# Shaping a minibinder against a restriction endonuclease

The target was a restriction endonuclease from Pseudomonadota.

Target sequence: MIERGEKTADGTLIMAVAPAWHAILWVIMQNPECIHQIPPDKWEEIIAGAYEQDGFDVVLTPRSGDGGRDVIAEKRGWGSVRFIDQVKAYKPGHLVTADEVRSLVGVLHADQRASKGLVTTTSDFAPRILSDPSISPFLPTRLELVNGKALVERLSNLAAG

Starting minibinder: QSSREEFLRIVFAFAATKIAEFLRYRRRNSSDDKDDREVLKEFLKELEDWFELFIKLFEKLEE

Here is the predicted structure of the unmutated complex.
Amino acid sequence: MIERGEKTADGTLIMAVAPAWHAILWVIMQNPECIHQIPPDKWEEIIAGAYEQDGFDVVLTPRSGDGGRDVIAEKRGWGSVRFIDQVKAYKPGHLVTADEVRSLVGVLHADQRASKGLVTTTSDFAPRILSDPSISPFLPTRLELVNGKALVERLSNLAAG
Amino acid sequence: QSSREEFLRIVFAFAATKIAEFLRYRRRNSSDDKDDREVLKEFLKELEDWFELFIKLFEKLEE
């Protein structure tokens, strides 16, 4: 649960104080299979909280037709950045498809303020996405793909540091 | 300490923090026309959803 803030054009501003994701991370580090026991809406909140702890101003967008929400993370000031992270809390064996990644490429094209797009999943990516000519030119600077193993590593490093 | 004991300490700390956040929210919005009862119900429902998840995860931990 993240304290809800003021509504913005992109969604609801997040003000995390004590992130639920520390408790969740503790369990996952003891029992890695638990990554798949966490509902998608909680993963959206966990990832938003992690960005907020890392110093971003964070917004969760309204739910889409499939119930998902994007995390928009911004740092203002000199060299400000705006990240759009599409969260895909999929079960094992449900791979993120090239079409889903291309959808984010389209979002980056349409949002002139966006610095980088991320697709963050609890699962993995379809095998040939990294070599796909419609996707690979954007990697790793404009587009970043974070699988379940990398997600846990990022959260673990952030909690330690 | 056992994994379950450590988990419970983390969950208790989380709950205390969420209560403090709620109280800070209420103080900042004390002049709001919003129904106090409805605000409390929303908070308790969100907390309940988190605790349902925590109970499931607790059962996955070794003594």

Every structure and outcome here reflects a computer prediction of the interface, not a laboratory measurement.

## The middle of the two helices

The first candidate changed the binder's Lys18 to Tyr, Glu21 to Phe and Trp50 to Thr. Lys18 had touched the target's Met1, Glu21 its Glu3 and Val17, and Trp50 its Met1, Ala20, Ile24, Lys42 and Glu45. The predicted interface was less stable, so the starting design remained the template, the best design so far on which each candidate was built. No reliable binding arrangement emerged, though losing the broad tryptophan ring was a plausible cause.

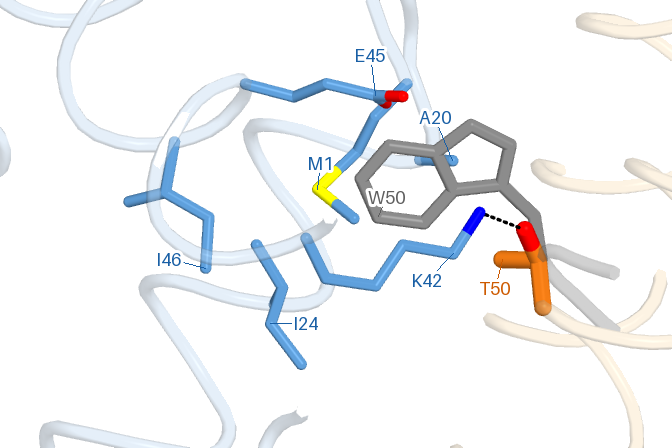
Trp50 to Thr, with the old side chain gray, the new one orange, and target residues including Met1, Ala20 and Lys42 blue. In every panel, a dashed line is a polar contact in that particular model; some don't hold up in repeat predictions, and the text doesn't count them.

Next came Phe43 to Ile, at a second-helix position with no consistent target contact. This binder matched the template in the predictions and was not kept. Isoleucine made no lasting contact either, which probably explained the tolerance.

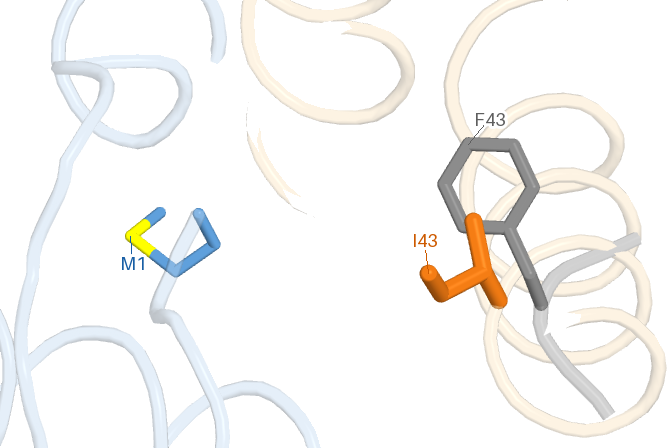
Phe43 to Ile, shown with the target's Met1.

Trp50 to Lys replaced only the ring that stretched from the target's Met1 and Ala20 to its Lys42 and Glu45. Predicted binding was weaker, and the binder could not be placed with confidence. Like threonine, lysine probably could not cover this partly nonpolar surface as a large, flat ring did.

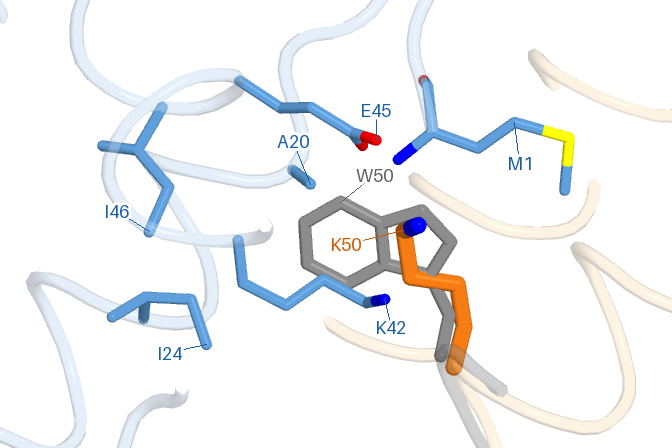
Trp50 to Lys, overlaid on the template's pose beside the target's Ala20, Ile24, Lys42 and Glu45.

Another candidate combined Phe43 to Trp, Leu57 to Met and Lys60 to Arg. Phe43 had no regular partner, while Leu57 had rested on the target's Val27 and Cys34, and Lys60 on its Cys34 and Gln37. The computed strength of binding persisted, and the template stayed. The placement was uncertain, however, so contacts could not explain the tie.

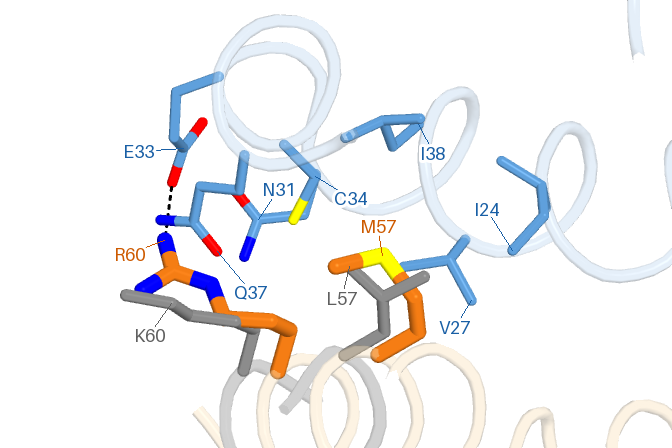
Leu57 to Met and Lys60 to Arg near the target's Val27, Cys34 and Gln37.

Lys18 to Ser shortened a first-helix side chain that had leaned on the target's Met1. This replacement was predicted to strengthen binding greatly, and it became the new template. Serine only grazed the target's Met1, Val17 and Ala18, but other binder residues gained contacts: Ser3 made a backbone hydrogen bond to the target's Trp26, Ile10 reached its His22, and Phe14 its Ala18. The binder's Glu21 also no longer sat close to the target's similarly negative Glu3. Removing the long lysine apparently let the whole helix seat better.

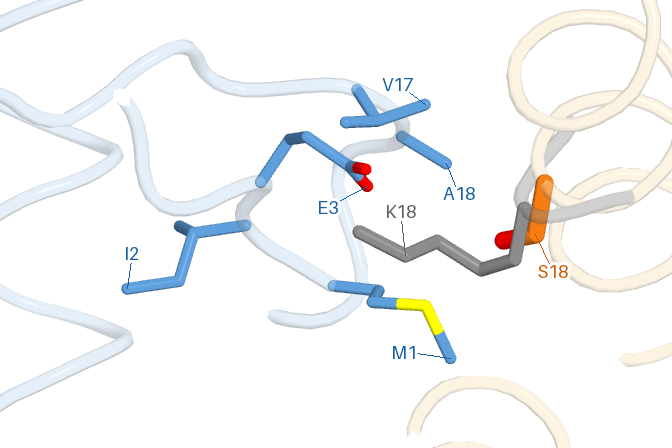
Lys18 to Ser beside the target's Met1, Val17 and Ala18.

## The binder's tip and second helix

Ser3 to Leu was paired with Glu46 to Gln. Ser3 had hydrogen-bonded to the target's Trp26, while Glu46 had touched its Met1, formed a salt bridge with its Arg4 and sat near its Glu45. The modelled interface was about as stable as before, and neither replacement was kept. Leu3 lay against the target's Trp26, and Gln46 retained Met1 and hydrogen-bonded to the backbone of the target's Ile2. Neutralizing position 46 removed both an attraction and a repulsion, which may have cancelled out.

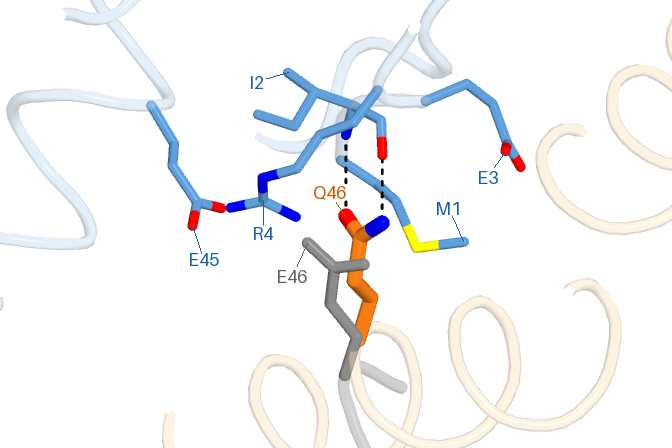
Glu46 to Gln among the target's Met1, Ile2, Arg4 and Glu45.

Leu53 to Trp and Leu61 to Ser followed. Leu53 had fitted against the target's Ile38, Pro39 and Lys42, and Leu61, just past the second helix, against its Val27 and Gln30. The binder was predicted to fall far short of the template, with no dependable pose. Tryptophan may have been too bulky, or serine may have given up useful nonpolar contact.

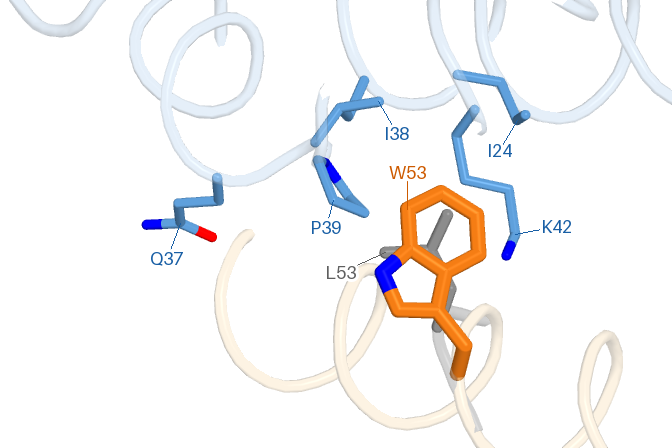
Leu53 to Trp beside the target's Ile38, Pro39 and Lys42.

The next candidate carried Ile10 to Met and Lys60 to Phe. Ile10 had touched the target's His22, Ala23 and Trp26, while Lys60 had touched its Cys34 and made a backbone hydrogen bond to its Asn31. Predicted binding was stronger, and both replacements entered the template. Met10 kept the target's Ala23 and Trp26, Phe60 covered its Cys34 and Gln37, and the binder's Lys56 gained packing and hydrogen bonding with that same Gln37. A closer fit there may have helped, but neither replacement could be credited alone.

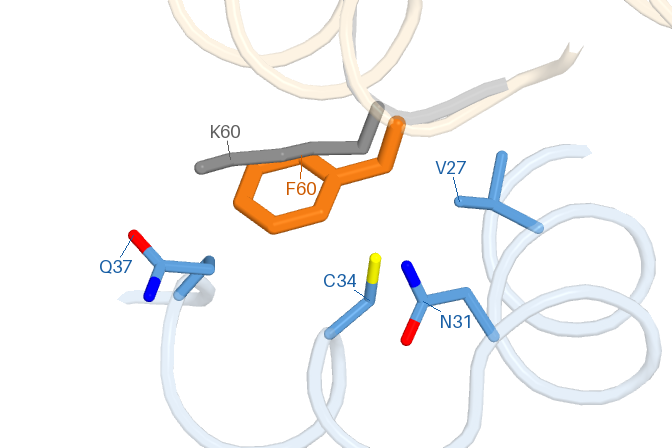
Lys60 to Phe near the target's Asn31, Cys34 and Gln37.

Leu47 to Phe came with Lys56 to Ser. Leu47 had contacted the target's Met1, and Lys56 had hydrogen-bonded to both the backbone and side chain of its Gln37. The expected strength of binding shrank, and the pair was dropped. Phe47 still met the target's Met1, but Ser56 had no regular partner, suggesting that it was too short to supply those hydrogen bonds. The binder's Glu46 also lost the target's Met1, so the larger ring next door may have contributed.

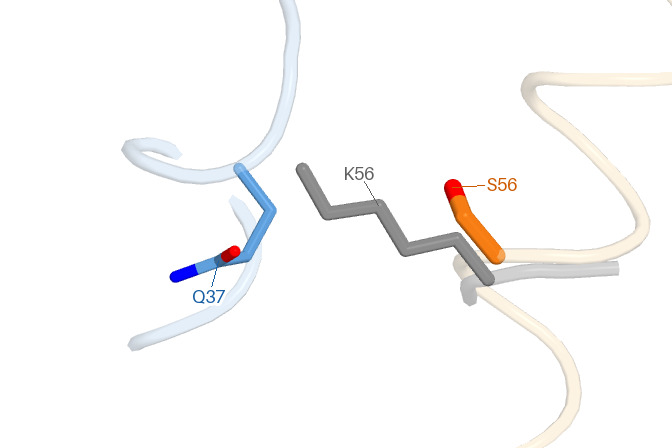
Lys56 to Ser, shown with the target's Gln37.

## Around the target's Trp26 and Cys34

Three first-helix replacements came together: Glu6 to Asp, Met10 to Leu and Phe14 to Thr. Glu6 had touched the target's Trp26, Met10 its Ala23 and Trp26, and Phe14 its Met1, Ala18 and Ala20. The computed interface was less stable than the template's. Asp6 and Leu10 kept their partners, whereas Thr14 reached only the target's Ala20, and the binder's Ser3 lost its hydrogen bond. The missing aromatic ring was the likeliest cause, though it was not tested separately.

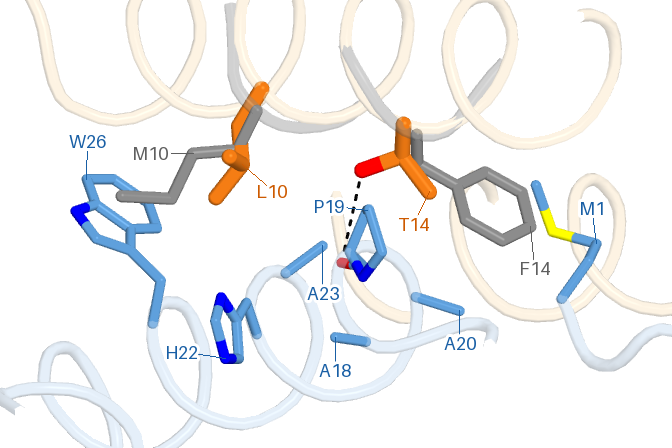
Phe14 to Thr and Met10 to Leu facing the target's Met1, Ala20, Ala23 and Trp26.

Phe7 to Asn and Phe60 to Tyr added polarity at two sites. Phe7 had covered the target's Ala23, Trp26 and Val27, and Phe60 its Cys34 and Gln37. This binder underperformed the template in the predictions. Asn7 kept the target's Trp26 and hydrogen-bonded to its Gln30 but lost its Ala23 and Val27, while Tyr60 held both old partners and added the target's Glu33. The new hydrogen bond probably did not repay the lost hydrophobic packing, although tyrosine could have shared the blame.

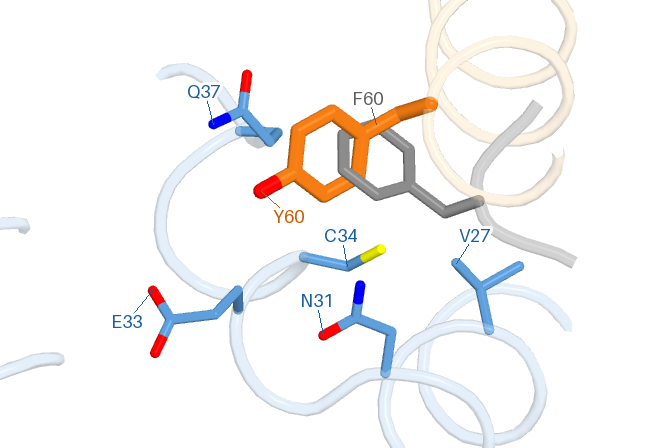
Phe60 to Tyr beside the target's Glu33, Cys34 and Gln37.

Tyr25 to Met was tried with Phe60 to Lys, replacing one ring that touched the target's Glu3 and another on its Cys34 and Gln37. Predicted binding was about the same, leaving the template unchanged. Met25 touched the target's Met15, Lys60 kept only its Cys34, and the binder's Lys56 lost contacts with the target's Gln37. Either methionine compensated, or Phe60 mattered less than its earlier success alongside Met10 had suggested.

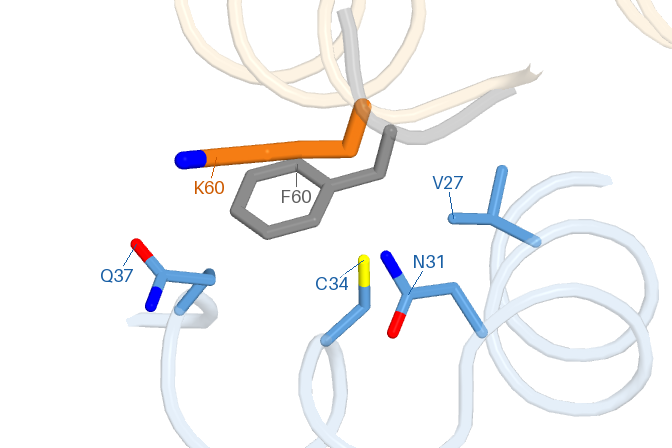
Phe60 to Lys near the target's Asn31, Cys34 and Gln37.

## The rim of the interface

One candidate combined Ser3 to Leu, Glu21 to Asn and Asp49 to Glu. Ser3 had touched and hydrogen-bonded to the target's Trp26, Glu21 by now had no consistent contact, and Asp49 only brushed the target's Lys42. The combination was predicted to strengthen binding and became the template.

Leu3 kept the backbone hydrogen bond and lay against the target's Trp26 and Gln30. Asn21 touched its Ala16 and hydrogen-bonded to its Val17 backbone. Glu49, one carbon longer than aspartate, formed a salt bridge with its Lys42. Leu3 had brought no gain in an earlier pairing, so the new polar contacts were an appealing but unproven explanation.

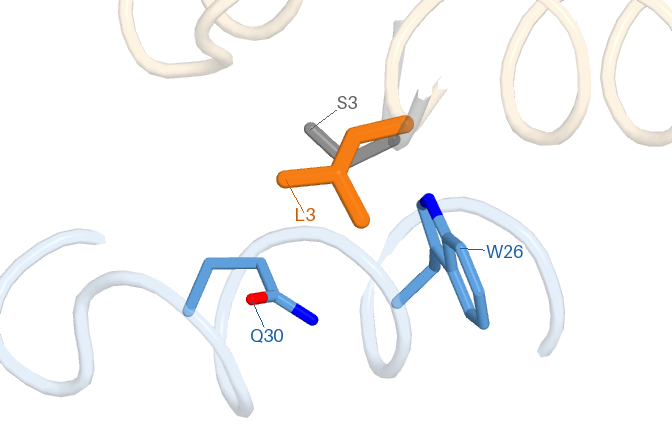
Ser3 to Leu beside the target's Trp26 and Gln30.

## Along the target helix from Ala20 to Gln30

Phe54 to Leu changed a second-helix residue that rested on the target's Ile24. The modelled interface was far less stable, and the template stayed. Leu54 still touched the target's Ile24 and added its Ala23, but the binder's Phe7 lost that alanine, Leu3 lost its hydrogen bond, and Leu61 left the target's Trp26. The ring may have braced the two helices in position, a role its direct contact understated.

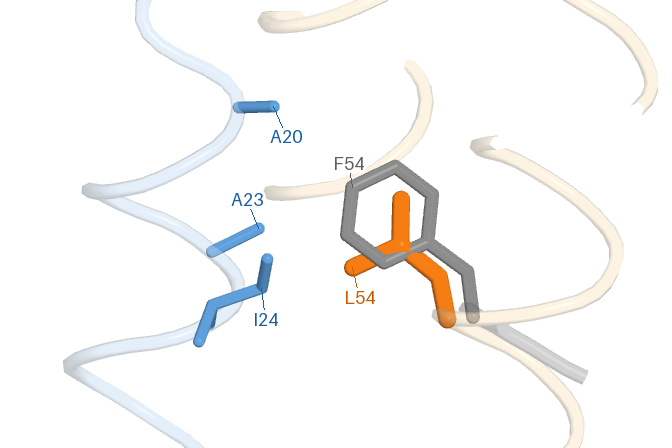
Phe54 to Leu facing the target's Ala20, Ala23 and Ile24.

Val11 to Leu enlarged a first-helix residue that only skimmed the target's Ala23. The binder was predicted to trail the template by a wide margin. Leu11 made no lasting target contact, Phe7 lost the target's Ala23 and Val27, and Leu3 again lost its hydrogen bond. The extra bulk probably disturbed the binder's own packing and shifted the start of the helix.

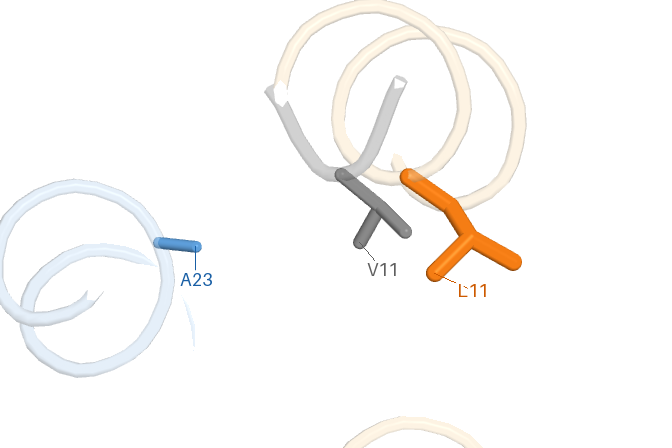
Val11 to Leu, shown with the target's Ala23.

Leu61 to Gln put an amide where leucine had touched the target's Trp26, Val27 and Gln30. Computed binding was about the same, and the replacement was not adopted. Glutamine kept those partners, although the binder's Leu3 lost its hydrogen bond and small contacts appeared elsewhere. Reach may have mattered more than hydrophobicity here, and losing that bond was evidently not always costly.

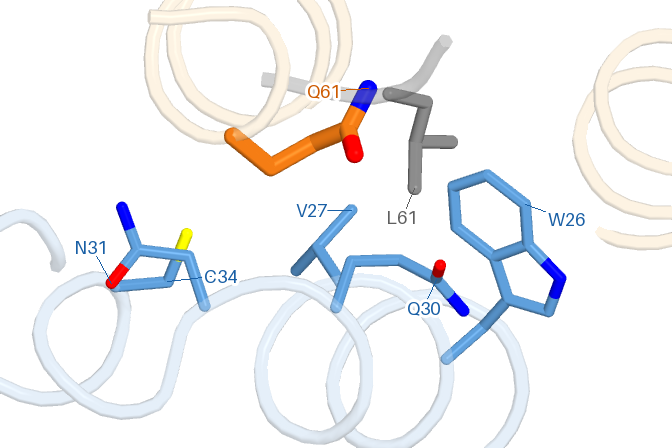
Leu61 to Gln, with the template overlaid on the new pose, near the target's Trp26, Val27 and Gln30.

Trp50 to Tyr, Phe54 to Leu and Leu61 to Ile were made together. Trp50 had spanned the target's Met1, Ala20, Lys42, Glu45 and Ile46, hydrogen-bonding to Glu45. Phe54 had touched its Ile24, and Leu61 its Trp26, Val27 and Gln30. The predicted strength of binding shrank sharply. Tyr50 kept the hydrogen bond but lost the target's Met1 and Ile46 while gaining its Ile24. Leu54 touched its Ala23 and Ile24, and Ile61 exchanged its Trp26 for Asn31. Leu54 alone had caused a large drop, so the cost of the other two remained unclear.

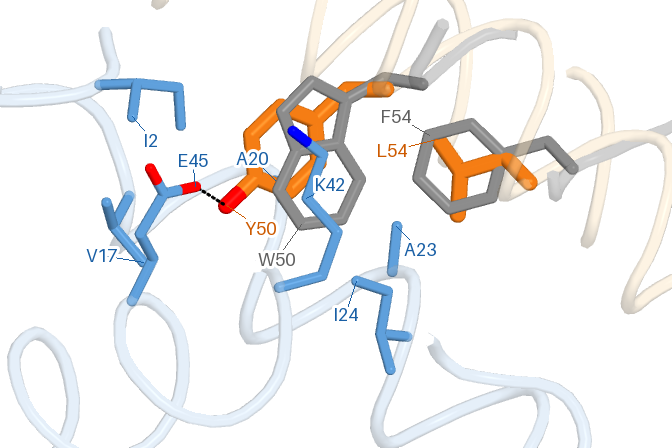
Trp50 to Tyr and Phe54 to Leu near the target's Ala20, Ile24, Lys42 and Glu45.

## The interface as a whole

The best design carried Ser3 to Leu, Ile10 to Met, Lys18 to Ser, Glu21 to Asn, Asp49 to Glu and Lys60 to Phe. It was predicted to bind far better than the starting design, with a confidently modelled interface.

Final sequence: QSLREEFLRMVFAFAATSIANFLRYRRRNSSDDKDDREVLKEFLKELEEWFELFIKLFEFLEE

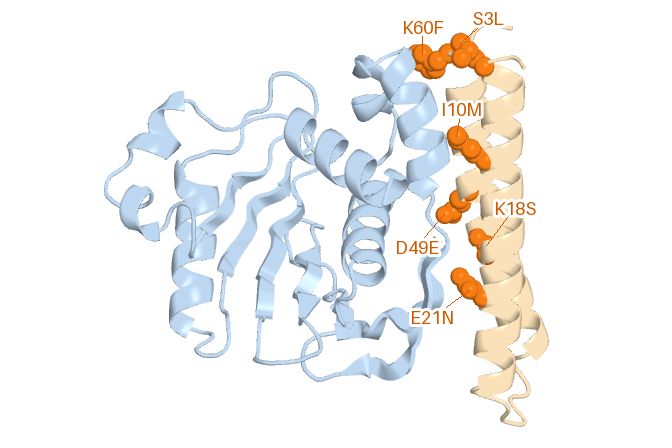
The final complex, with the target pale blue, the binder pale orange and side chains that differ from the start as orange spheres.

The predictions favored a binder with an aromatic core: Phe7 on the target's Ala23, Trp26 and Val27, Phe14 and Trp50 around its Met1 and Ala20, and Phe54 on its Ile24. Single replacements supported Trp50 and Phe54, while the case for Phe7 and Phe14 rested on combinations. Small side chains mattered too, with Ser18 giving the largest predicted gain and Val11 far preferred to leucine.

Around that core, the favored design placed nonpolar Leu3 and Met10 on the target's Trp26. It also used polar side chains able to reach a partner: Asn21 to the target's Val17 backbone, Glu49 to its Lys42, and Lys56 to its Gln37 in an earlier template. None of these was tested alone, and binder positions 43, 60 and 61 allowed some variation.

The predictions argued against shrinking the core rings or making them polar, adding bulk at position 11, and keeping a long lysine at position 18. Less certainly, they also disfavored enlarging Leu53 or shortening Lys56.